# Reading a nanobody interface, one side chain at a time

The surface we are looking at is built mostly from strands, with loops and a little helix around them. It offers hydrophobic side chains, some charged ones, and stretches of backbone open to hydrogen bonding. It belongs to an acetyl-CoA acetyltransferase from Bacillales, possibly just one domain of it, and the binder covering it is a nanobody.

Here is the target: MGIQAGMQQRVLYQADNQYVQNLKSVRHHLHNVCRQHVNQLVQVQTMDGQIVTGRILGCDRGLFYLGVQQHGGQRAFFGSSDEAILTLVLYELLVITLLYT

And here is the starting nanobody: QLQLVESGGGLVQPGGSLRLSCEASGSISSYHFLAWYRQAPGKQRELVAWISNEYSTMYADSVKGRFTISRDNAKNTVYLQMNSLRPEDTAIYYCAAYRKDGRLTKGHWGKGTPVTVSS

The predicted pose of the binder on its target:
């Protein structure tokens, strides 16, 4: 009990090694998908059942940035001051579908 | 509110360089996402590059290795250094700023600066 300087610590959770390696692999893959498909129109499905259409803008430190328009895909083709950025948690993404090029 | 003014566009020969500047009317240090977009005639506006308030960057595949985005918070200015320019880089270039104040953020946009790469 106790660590240097008299501080007491109790580990409440420690991820399994295999789980950590799987997460790192998924993170690597999703970052690559993001980098390779900037500006491309995609449909994204998340773990909580959210389905969103937008343009990939980028990803950074576990976040995925999607450019979205209030009026659906119509504005995805014309870029405008009405484009907003939807921030998604990268690890909650289930499916990313390229809609066309 | 926040006003963005782009400058530095013009005519340039293929293989040449230009540096675009985007000056903001107020502090950019609180904006999570500063970006350059471009729109060529007859095409939709596309992201060229963005830079976060923590200096992470992302580039469209068509400009990787040739363009560099940077920011100077003290001068409230965002830059786009464009090297090895090609005719397909001809477009109006727009600066945009996004403040993260929730999951969904709307952007502020400049009026654009034209860039022509002669062929």
């Amino acid at each position: 009990m106790g660590i240097q300087a008299g501080m007491q610590q109790r580990v409440l959770y420690q991820a399994d090694n295999q789980y950590v390696q799987n997460l790192k692999s998924v993170r690597h893959h999703l970052h690559n998908v993001c980098r390779q498909h900037v500006n491309q129109l995609v449909q994204v499905q998340t773990m909580d059942g959210q389905i969103v259409t937008g343009r990939i803008l980028g990803c950074d430190r576990g976040l995925f940035y999607l450019g979205v328009q209030q009026h659906g895909g119509q504005r995805a083709f014309f870029g405008s001051s009405d484009e907003a950025i939807l921030t998604l948690v990268l690890y909650e993404l289930l499916v990313i579908t390229l809609l066309y090029t | 509110q926040l006003q963005l003014v782009e400058s530095g566009g013009g005519l340039v020969q293929p293989g040449g360089s230009l540096r675009l500047s985007c000056e903001a009317s107020g502090s950019i240090s609180s904006y999570h996402f500063l970006a350059w977009y471009r729109q060529a005639p007859g095409k939709q506006r596309e992201l060229v590059a963005w830079i976060s308030n923590e200096y992470s960057t992302m580039y469209a595949d068509s400009v990787k290795g040739r363009f560099t985005i940077s920011r100077d918070n003290a001068k409230n200015t965002v830059y786009l250094q464009m090297n090895s320019l090609r005719p397909e880089d001809t477009a109006i270039y727009y600066c945009a700023a996004y403040r993260k104040d929730g999951r969904l953020t709307k952007g502020h946009w400049g009026k654009g600066t034209p860039v022509t790469v002669s062929s």

Residues are numbered sequentially along each chain, not by an antibody scheme. All the structures are predicted, and every effect is computed at the modelled interface rather than measured.

At the start, the binder's CDR1 touches target Leu57 and Ile85, CDR2 covers the stretch from Leu57 to Arg61, and CDR3 runs alongside the strand from Ala84 to Thr87. Framework residues make contacts too. We compare each mutant with the reference, meaning the best design so far, beginning with the starting sequence.

## Tyrosine 98 to arginine

We begin in the binder's CDR3 by changing tyrosine 98 to arginine, and predicted affinity is lower. Tyr98 rests against target Ile85, whereas the mutant cannot be placed on the target with confidence. A charged, flexible side chain is plausibly a poor partner for isoleucine, but we have no reliable new contacts to check.

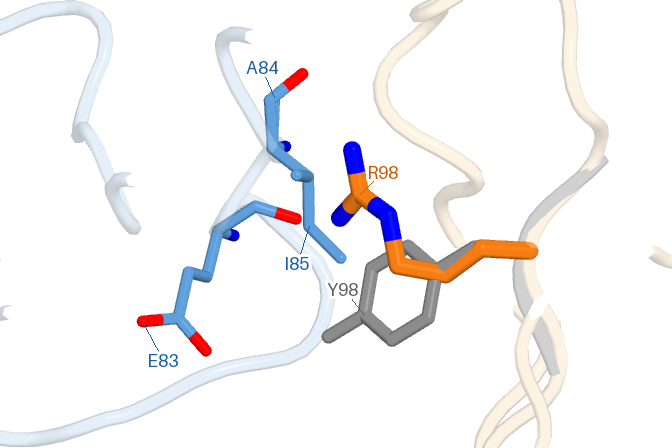
Tyrosine 98 to arginine, laid onto the reference pose, with the old side chain gray, the new one orange, and target Glu83, Ala84 and Ile85 blue. Each close-up shows one of several predicted models, with close polar atoms joined by dashes; the text goes by what most predictions agree on, which may be fewer bonds.

## Tyrosine 98 to leucine

Now take tyrosine 98 to leucine. This mutant also underperforms in silico. Leucine might seem a natural neighbor for target Ile85, yet the binding arrangement is again uncertain. Apparently hydrophobic character alone cannot replace the broad, flat ring.

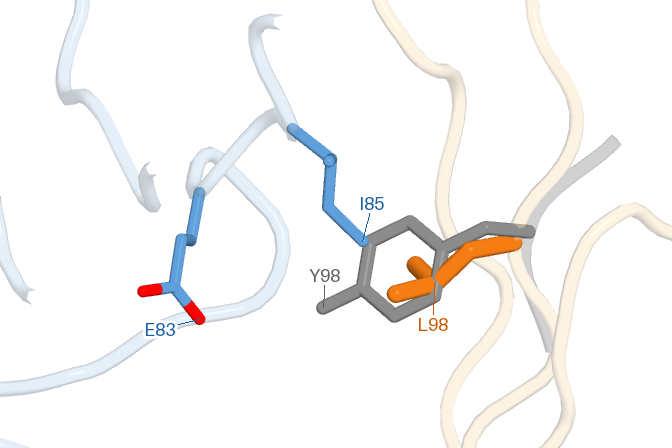
Tyrosine 98 to leucine, overlaid on the reference pose beside target Glu83 and Ile85.

## Phenylalanine 33 to methionine

Over in CDR1, we change phenylalanine 33 to methionine, and the modelled interaction gets stronger. Phe33 lies against target Leu57 and Ile85. Met33 keeps Ile85 and trades Leu57 for Tyr65. Methionine is hydrophobic but can bend, so it may fit this spot more comfortably than a rigid ring. We carry Met33 forward in the new reference.

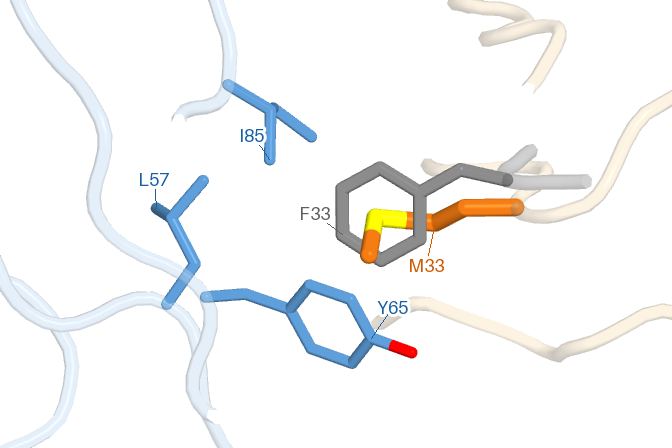
Phenylalanine 33 to methionine, with target Leu57, Tyr65 and Ile85.

## Arginine 103 to glutamate

Changing arginine 103 to glutamate, in CDR3, is predicted to be harmful. In the reference, Arg103 hydrogen bonds to target Gln50, leans on Leu86, and pairs its backbone with that of Thr87. Glu103 loses all of this and only grazes target Ile85. Notice that replacing a side chain can cost a backbone bond, perhaps because the loop sits differently.

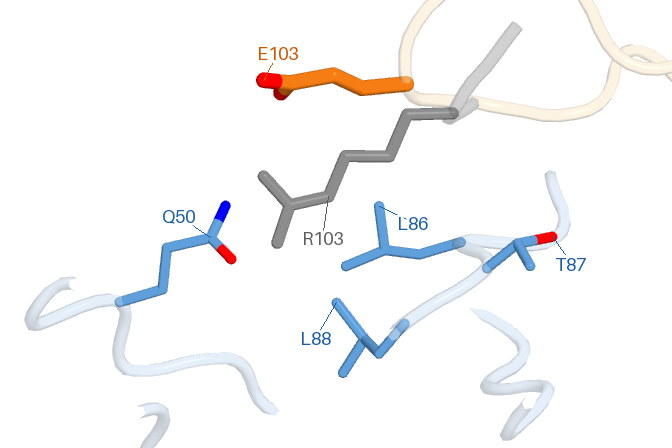
Arginine 103 to glutamate, near target Gln50, Leu86, Thr87 and Leu88.

## Methionine 58 to glutamine

In CDR2, methionine 58 to glutamine leaves predicted affinity about the same. Met58 contacts target Arg35, Val38 and Gly58, and the similarly sized glutamine retains Val38 and Gly58. Elsewhere, binder Glu54 comes close to the like charge of target Asp60. These shifts have little net effect, and the reference keeps methionine.

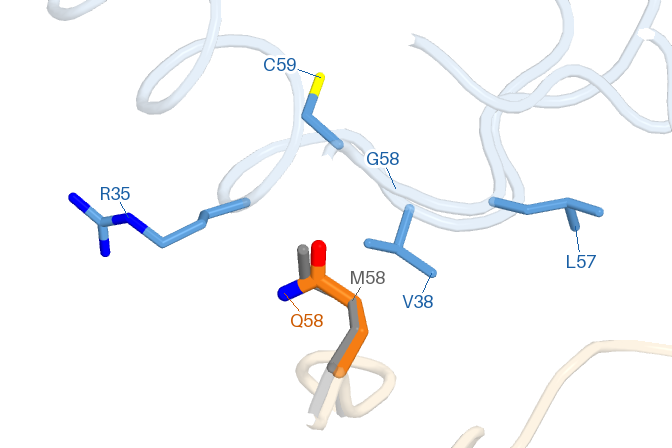
Methionine 58 to glutamine, among target Arg35, Val38, Leu57, Gly58 and Cys59.

## Tyrosine 98 to glutamate

With tyrosine 98 to glutamate, the modelled interaction gets much weaker. The ring that covers target Ile85 is gone, and no dependable arrangement of the complex emerges. Burying a carboxylate against a hydrocarbon side chain is generally costly, which may add to the loss of the ring.

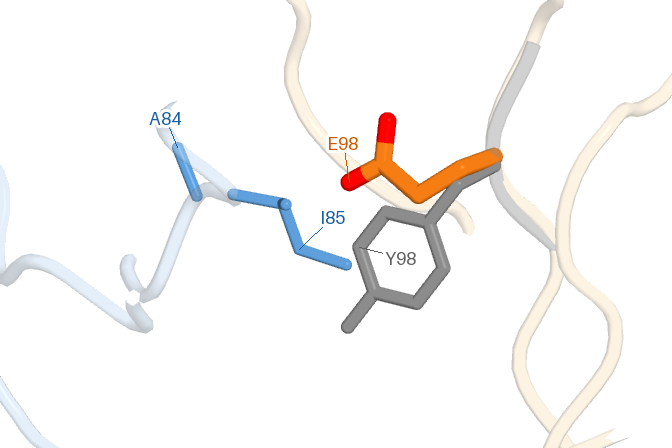
Tyrosine 98 to glutamate, placed on the reference pose with target Ala84 and Ile85.

## Glutamate 54 to aspartate

Back in CDR2, glutamate 54 to aspartate is disfavored by the calculation. Glu54 lies against target Arg61 and forms a salt bridge with it. Asp54 preserves both interactions, but its charge now sits near target Asp60. Repulsion is a reasonable explanation: glutamate's extra carbon may let it reach the arginine while staying farther from the neighboring acid.

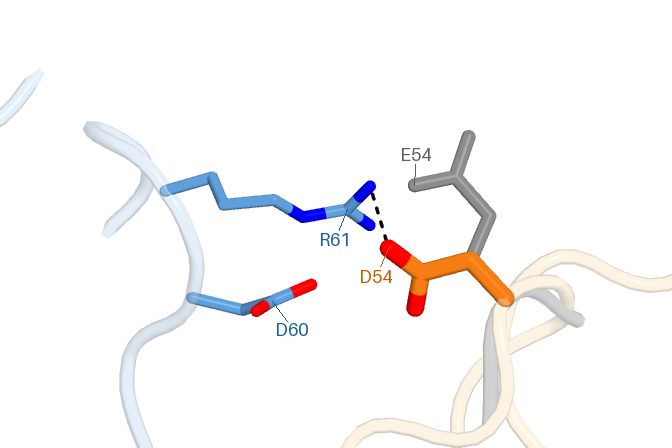
Glutamate 54 to aspartate, beside target Asp60 and Arg61.

## Leucine 104 to valine

Next comes leucine 104 to valine, in CDR3, which is predicted to be harmless. Leu104 sits against target Ala84 and Leu86, while the smaller valine only brushes Gln70, Ala84, Ile85 and Leu86. Close packing here seems to contribute little. With no gain, though, the reference stays as it is.

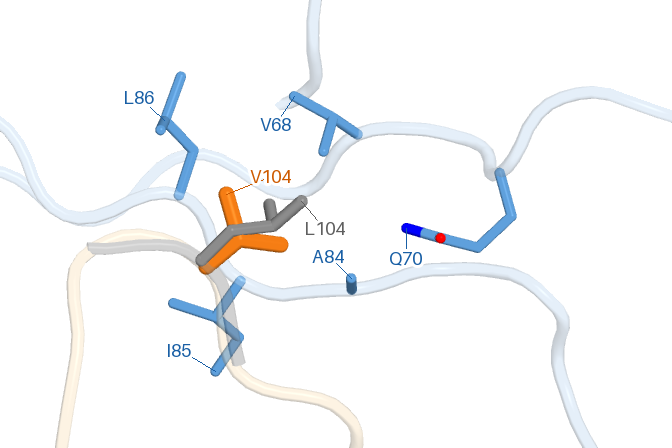
Leucine 104 to valine, with target Val68, Gln70, Ala84, Ile85 and Leu86.

## Tyrosine 98 to methionine

What about tyrosine 98 to methionine? Predicted affinity is far lower. In place of tyrosine's contact with target Ile85, we get a complex too uncertain to interpret. The flexibility that seems to suit binder position 33 does not carry over, even though both positions touch the same isoleucine.

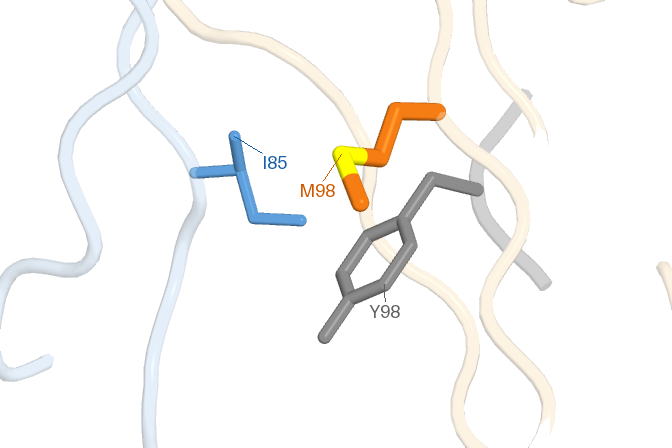
Tyrosine 98 to methionine, shown with target Ile85.

## Lysine 106 to threonine

The mutant taking lysine 106 to threonine, also in CDR3, underperforms by a wide margin in silico. Lys106 has only glancing contact with target Gln70 and Ala84, and Thr106 just skims Ala84. Elsewhere, binder Met33 loses its packing against target Tyr65. That hints at an indirect effect on how the loops sit, but the local contacts do not explain so large a drop.

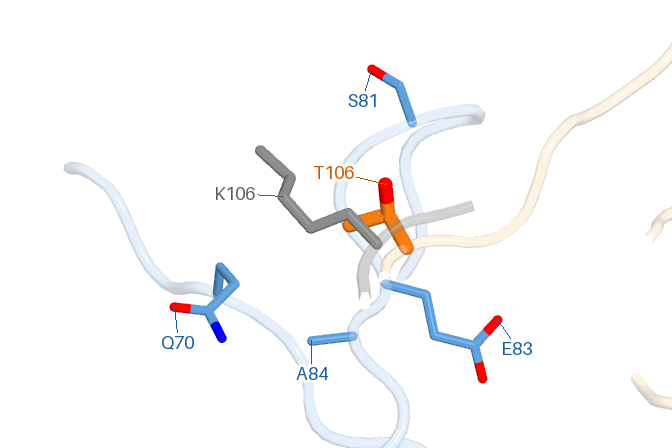
Lysine 106 to threonine, near target Gln70, Ser81, Glu83 and Ala84.

## Arginine 103 to asparagine

When we change arginine 103 to asparagine, the modelled interaction gets weaker. Arginine's contacts with target Gln50, Leu86 and Thr87 disappear, and Asn103 finds no lasting partner. Asparagine is neutral, so the earlier glutamate result is unlikely to reflect negative charge alone. Both replacements give up length and positive charge, and either could matter.

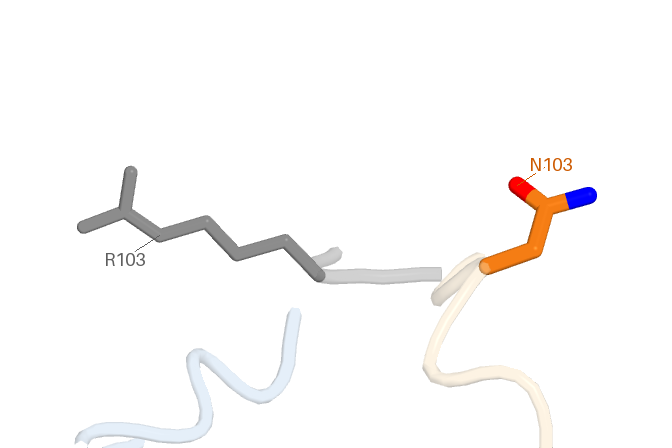
Arginine 103 to asparagine, with the reference binder laid onto the mutant's pose and no target residue close enough to draw.

## Threonine 105 to leucine

Along the same loop, threonine 105 to leucine is favored by the calculation. Thr105 makes a backbone-to-backbone hydrogen bond with target Ile85. Leu105 keeps it and adds packing against target Tyr65, Ile85 and Thr87. The likely benefit is a larger nonpolar side chain covering the patch that binder Met33 also touches.

The neighbors adjust: the backbone of binder Arg103 gains a hydrogen bond to target Thr87, and binder Leu104 loses its packing against target Ala84. This mutant, carrying Met33 and Leu105, becomes the reference.

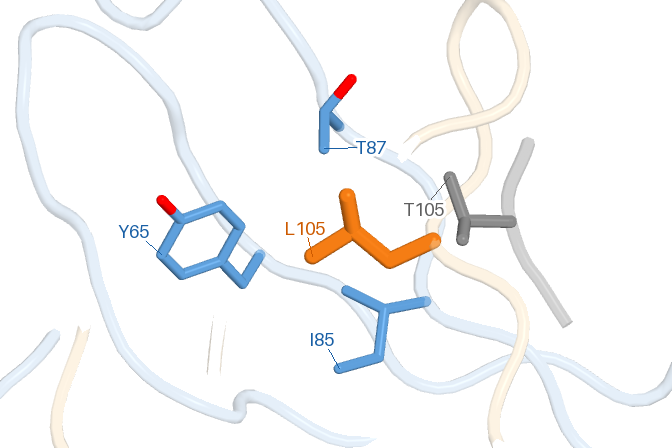
Threonine 105 to leucine, with target Tyr65, Ile85 and Thr87.

## Arginine 103 to lysine

Changing arginine 103 to lysine makes no appreciable difference to predicted affinity. In this reference, Arg103 holds target Thr87 through backbone hydrogen bonds, and Lys103 does likewise. That fits the idea that a long, positive side chain helps keep this segment in place, without needing arginine's particular tip. We retain Arg103.

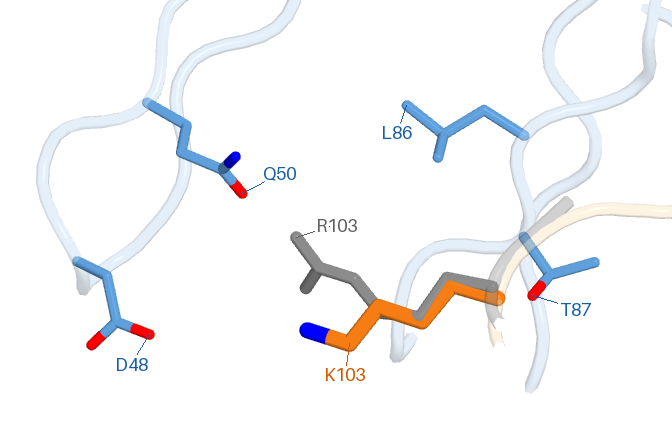
Arginine 103 to lysine, near target Asp48, Gln50, Leu86 and Thr87.

## Tyrosine 98 to glycine

Tyrosine 98 to glycine is strongly disfavored by the calculation. Glycine has no side chain to offer target Ile85, and the binder's position becomes uncertain. It may also loosen the loop, although what every replacement here shares is the loss of the tyrosine ring.

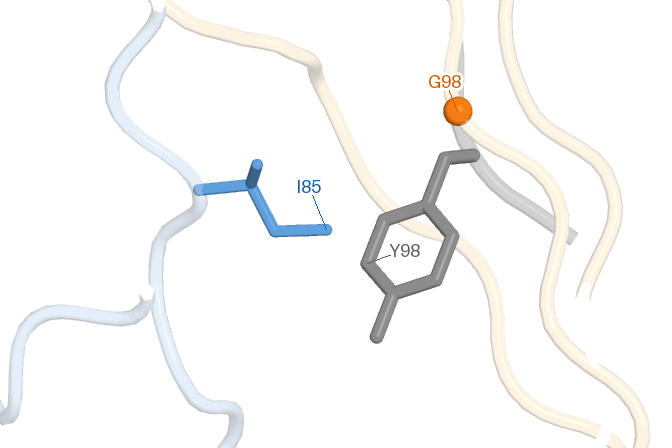
Tyrosine 98 to glycine, shown with target Ile85.

## Methionine 33 to valine

Returning to CDR1, we change methionine 33 to valine, and predicted affinity is lower. Met33 nestles against target Tyr65 and Ile85, while Val33 scarcely reaches Tyr65. The branched side chain is probably too short. In the binder's framework, Arg45 gains a backbone hydrogen bond to target Arg55, but Lys64 approaches the like charge of target Arg35, so the effect may not be purely local.

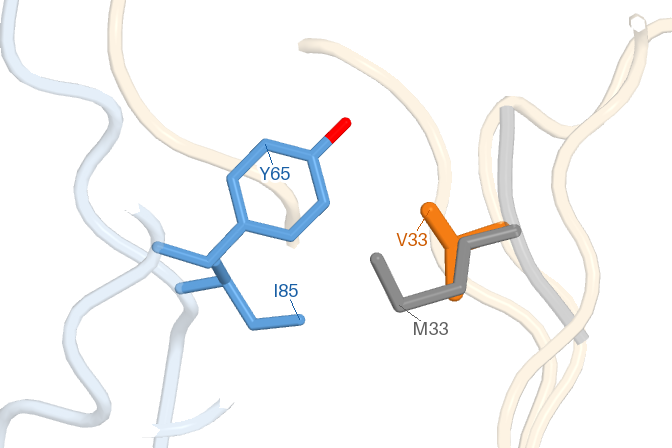
Methionine 33 to valine, beside target Tyr65 and Ile85.

## Leucine 104 to valine, alongside Leu105

Here is leucine 104 to valine again, now with Leu105 next door, and it performs about as well as the reference in silico. Leucine's packing against target Leu86 gives way to faint contacts from Ala84 to Thr87. So the tolerance holds in both backgrounds, and Leu104 stays.

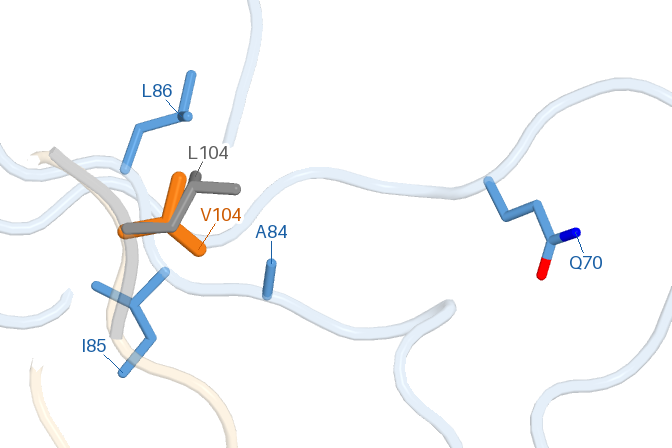
Leucine 104 to valine, with target Gln70, Ala84, Ile85 and Leu86.

## Methionine 58 to glutamate

Changing methionine 58 to glutamate leaves the modelled interaction essentially unchanged. Of methionine's contacts with target Arg35, Val38 and Gly58, only Val38 remains. Together with the glutamine mutant, this suggests that the position accepts polar and even acidic side chains of similar length. The change is not carried forward.

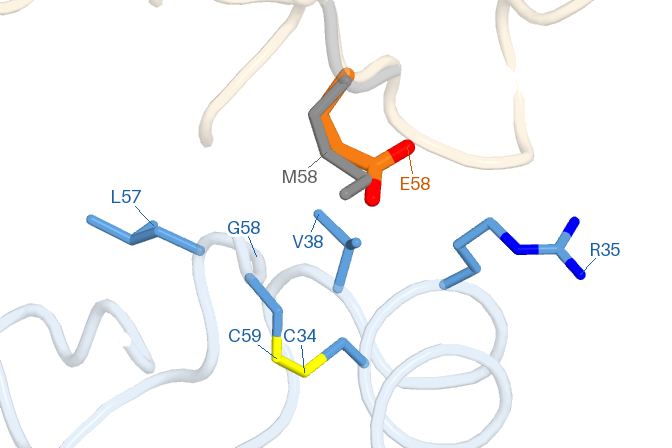
Methionine 58 to glutamate, among target Cys34, Arg35, Val38, Leu57, Gly58 and Cys59.

## Phenylalanine 33 to methionine with threonine 105 to leucine

The best design of the series combines phenylalanine 33 to methionine with threonine 105 to leucine. It far outperforms the start in silico, although its predicted interface is only moderately confident and real binding is unknown.

Its sequence is: QLQLVESGGGLVQPGGSLRLSCEASGSISSYHMLAWYRQAPGKQRELVAWISNEYSTMYADSVKGRFTISRDNAKNTVYLQMNSLRPEDTAIYYCAAYRKDGRLLKGHWGKGTPVTVSS

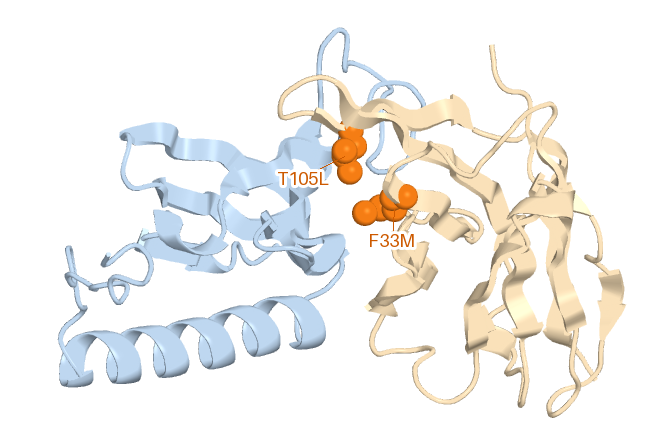
The whole final complex, with the target pale blue, the binder pale orange, and the changed side chains, Met33 and Leu105, as orange spheres.

So what does this target want from a binder? The predictions favor nonpolar coverage around target Tyr65 and Ile85. On the binder, that means methionine at 33 over phenylalanine or valine, leucine at 105 over threonine, and tyrosine at 98 over every replacement tried, though none of those is aromatic.

They also favor CDR3 backbone pairing with target Ile85 and Thr87, with a long, positive side chain, arginine or lysine, at binder position 103. Binder Glu54 suits target Arg61, and binder Lys106 is worth keeping despite its faint contacts. Binder positions 58 and 104 tolerate the changes tried, while other contact residues, such as Trp50, remain untested.

What the predictions tell us to avoid in the binder is removing the ring at 98, shortening the side chain at 33, putting a shorter neutral or acidic residue at 103, placing threonine at 106, or shortening the acid at 54, next to target Asp60.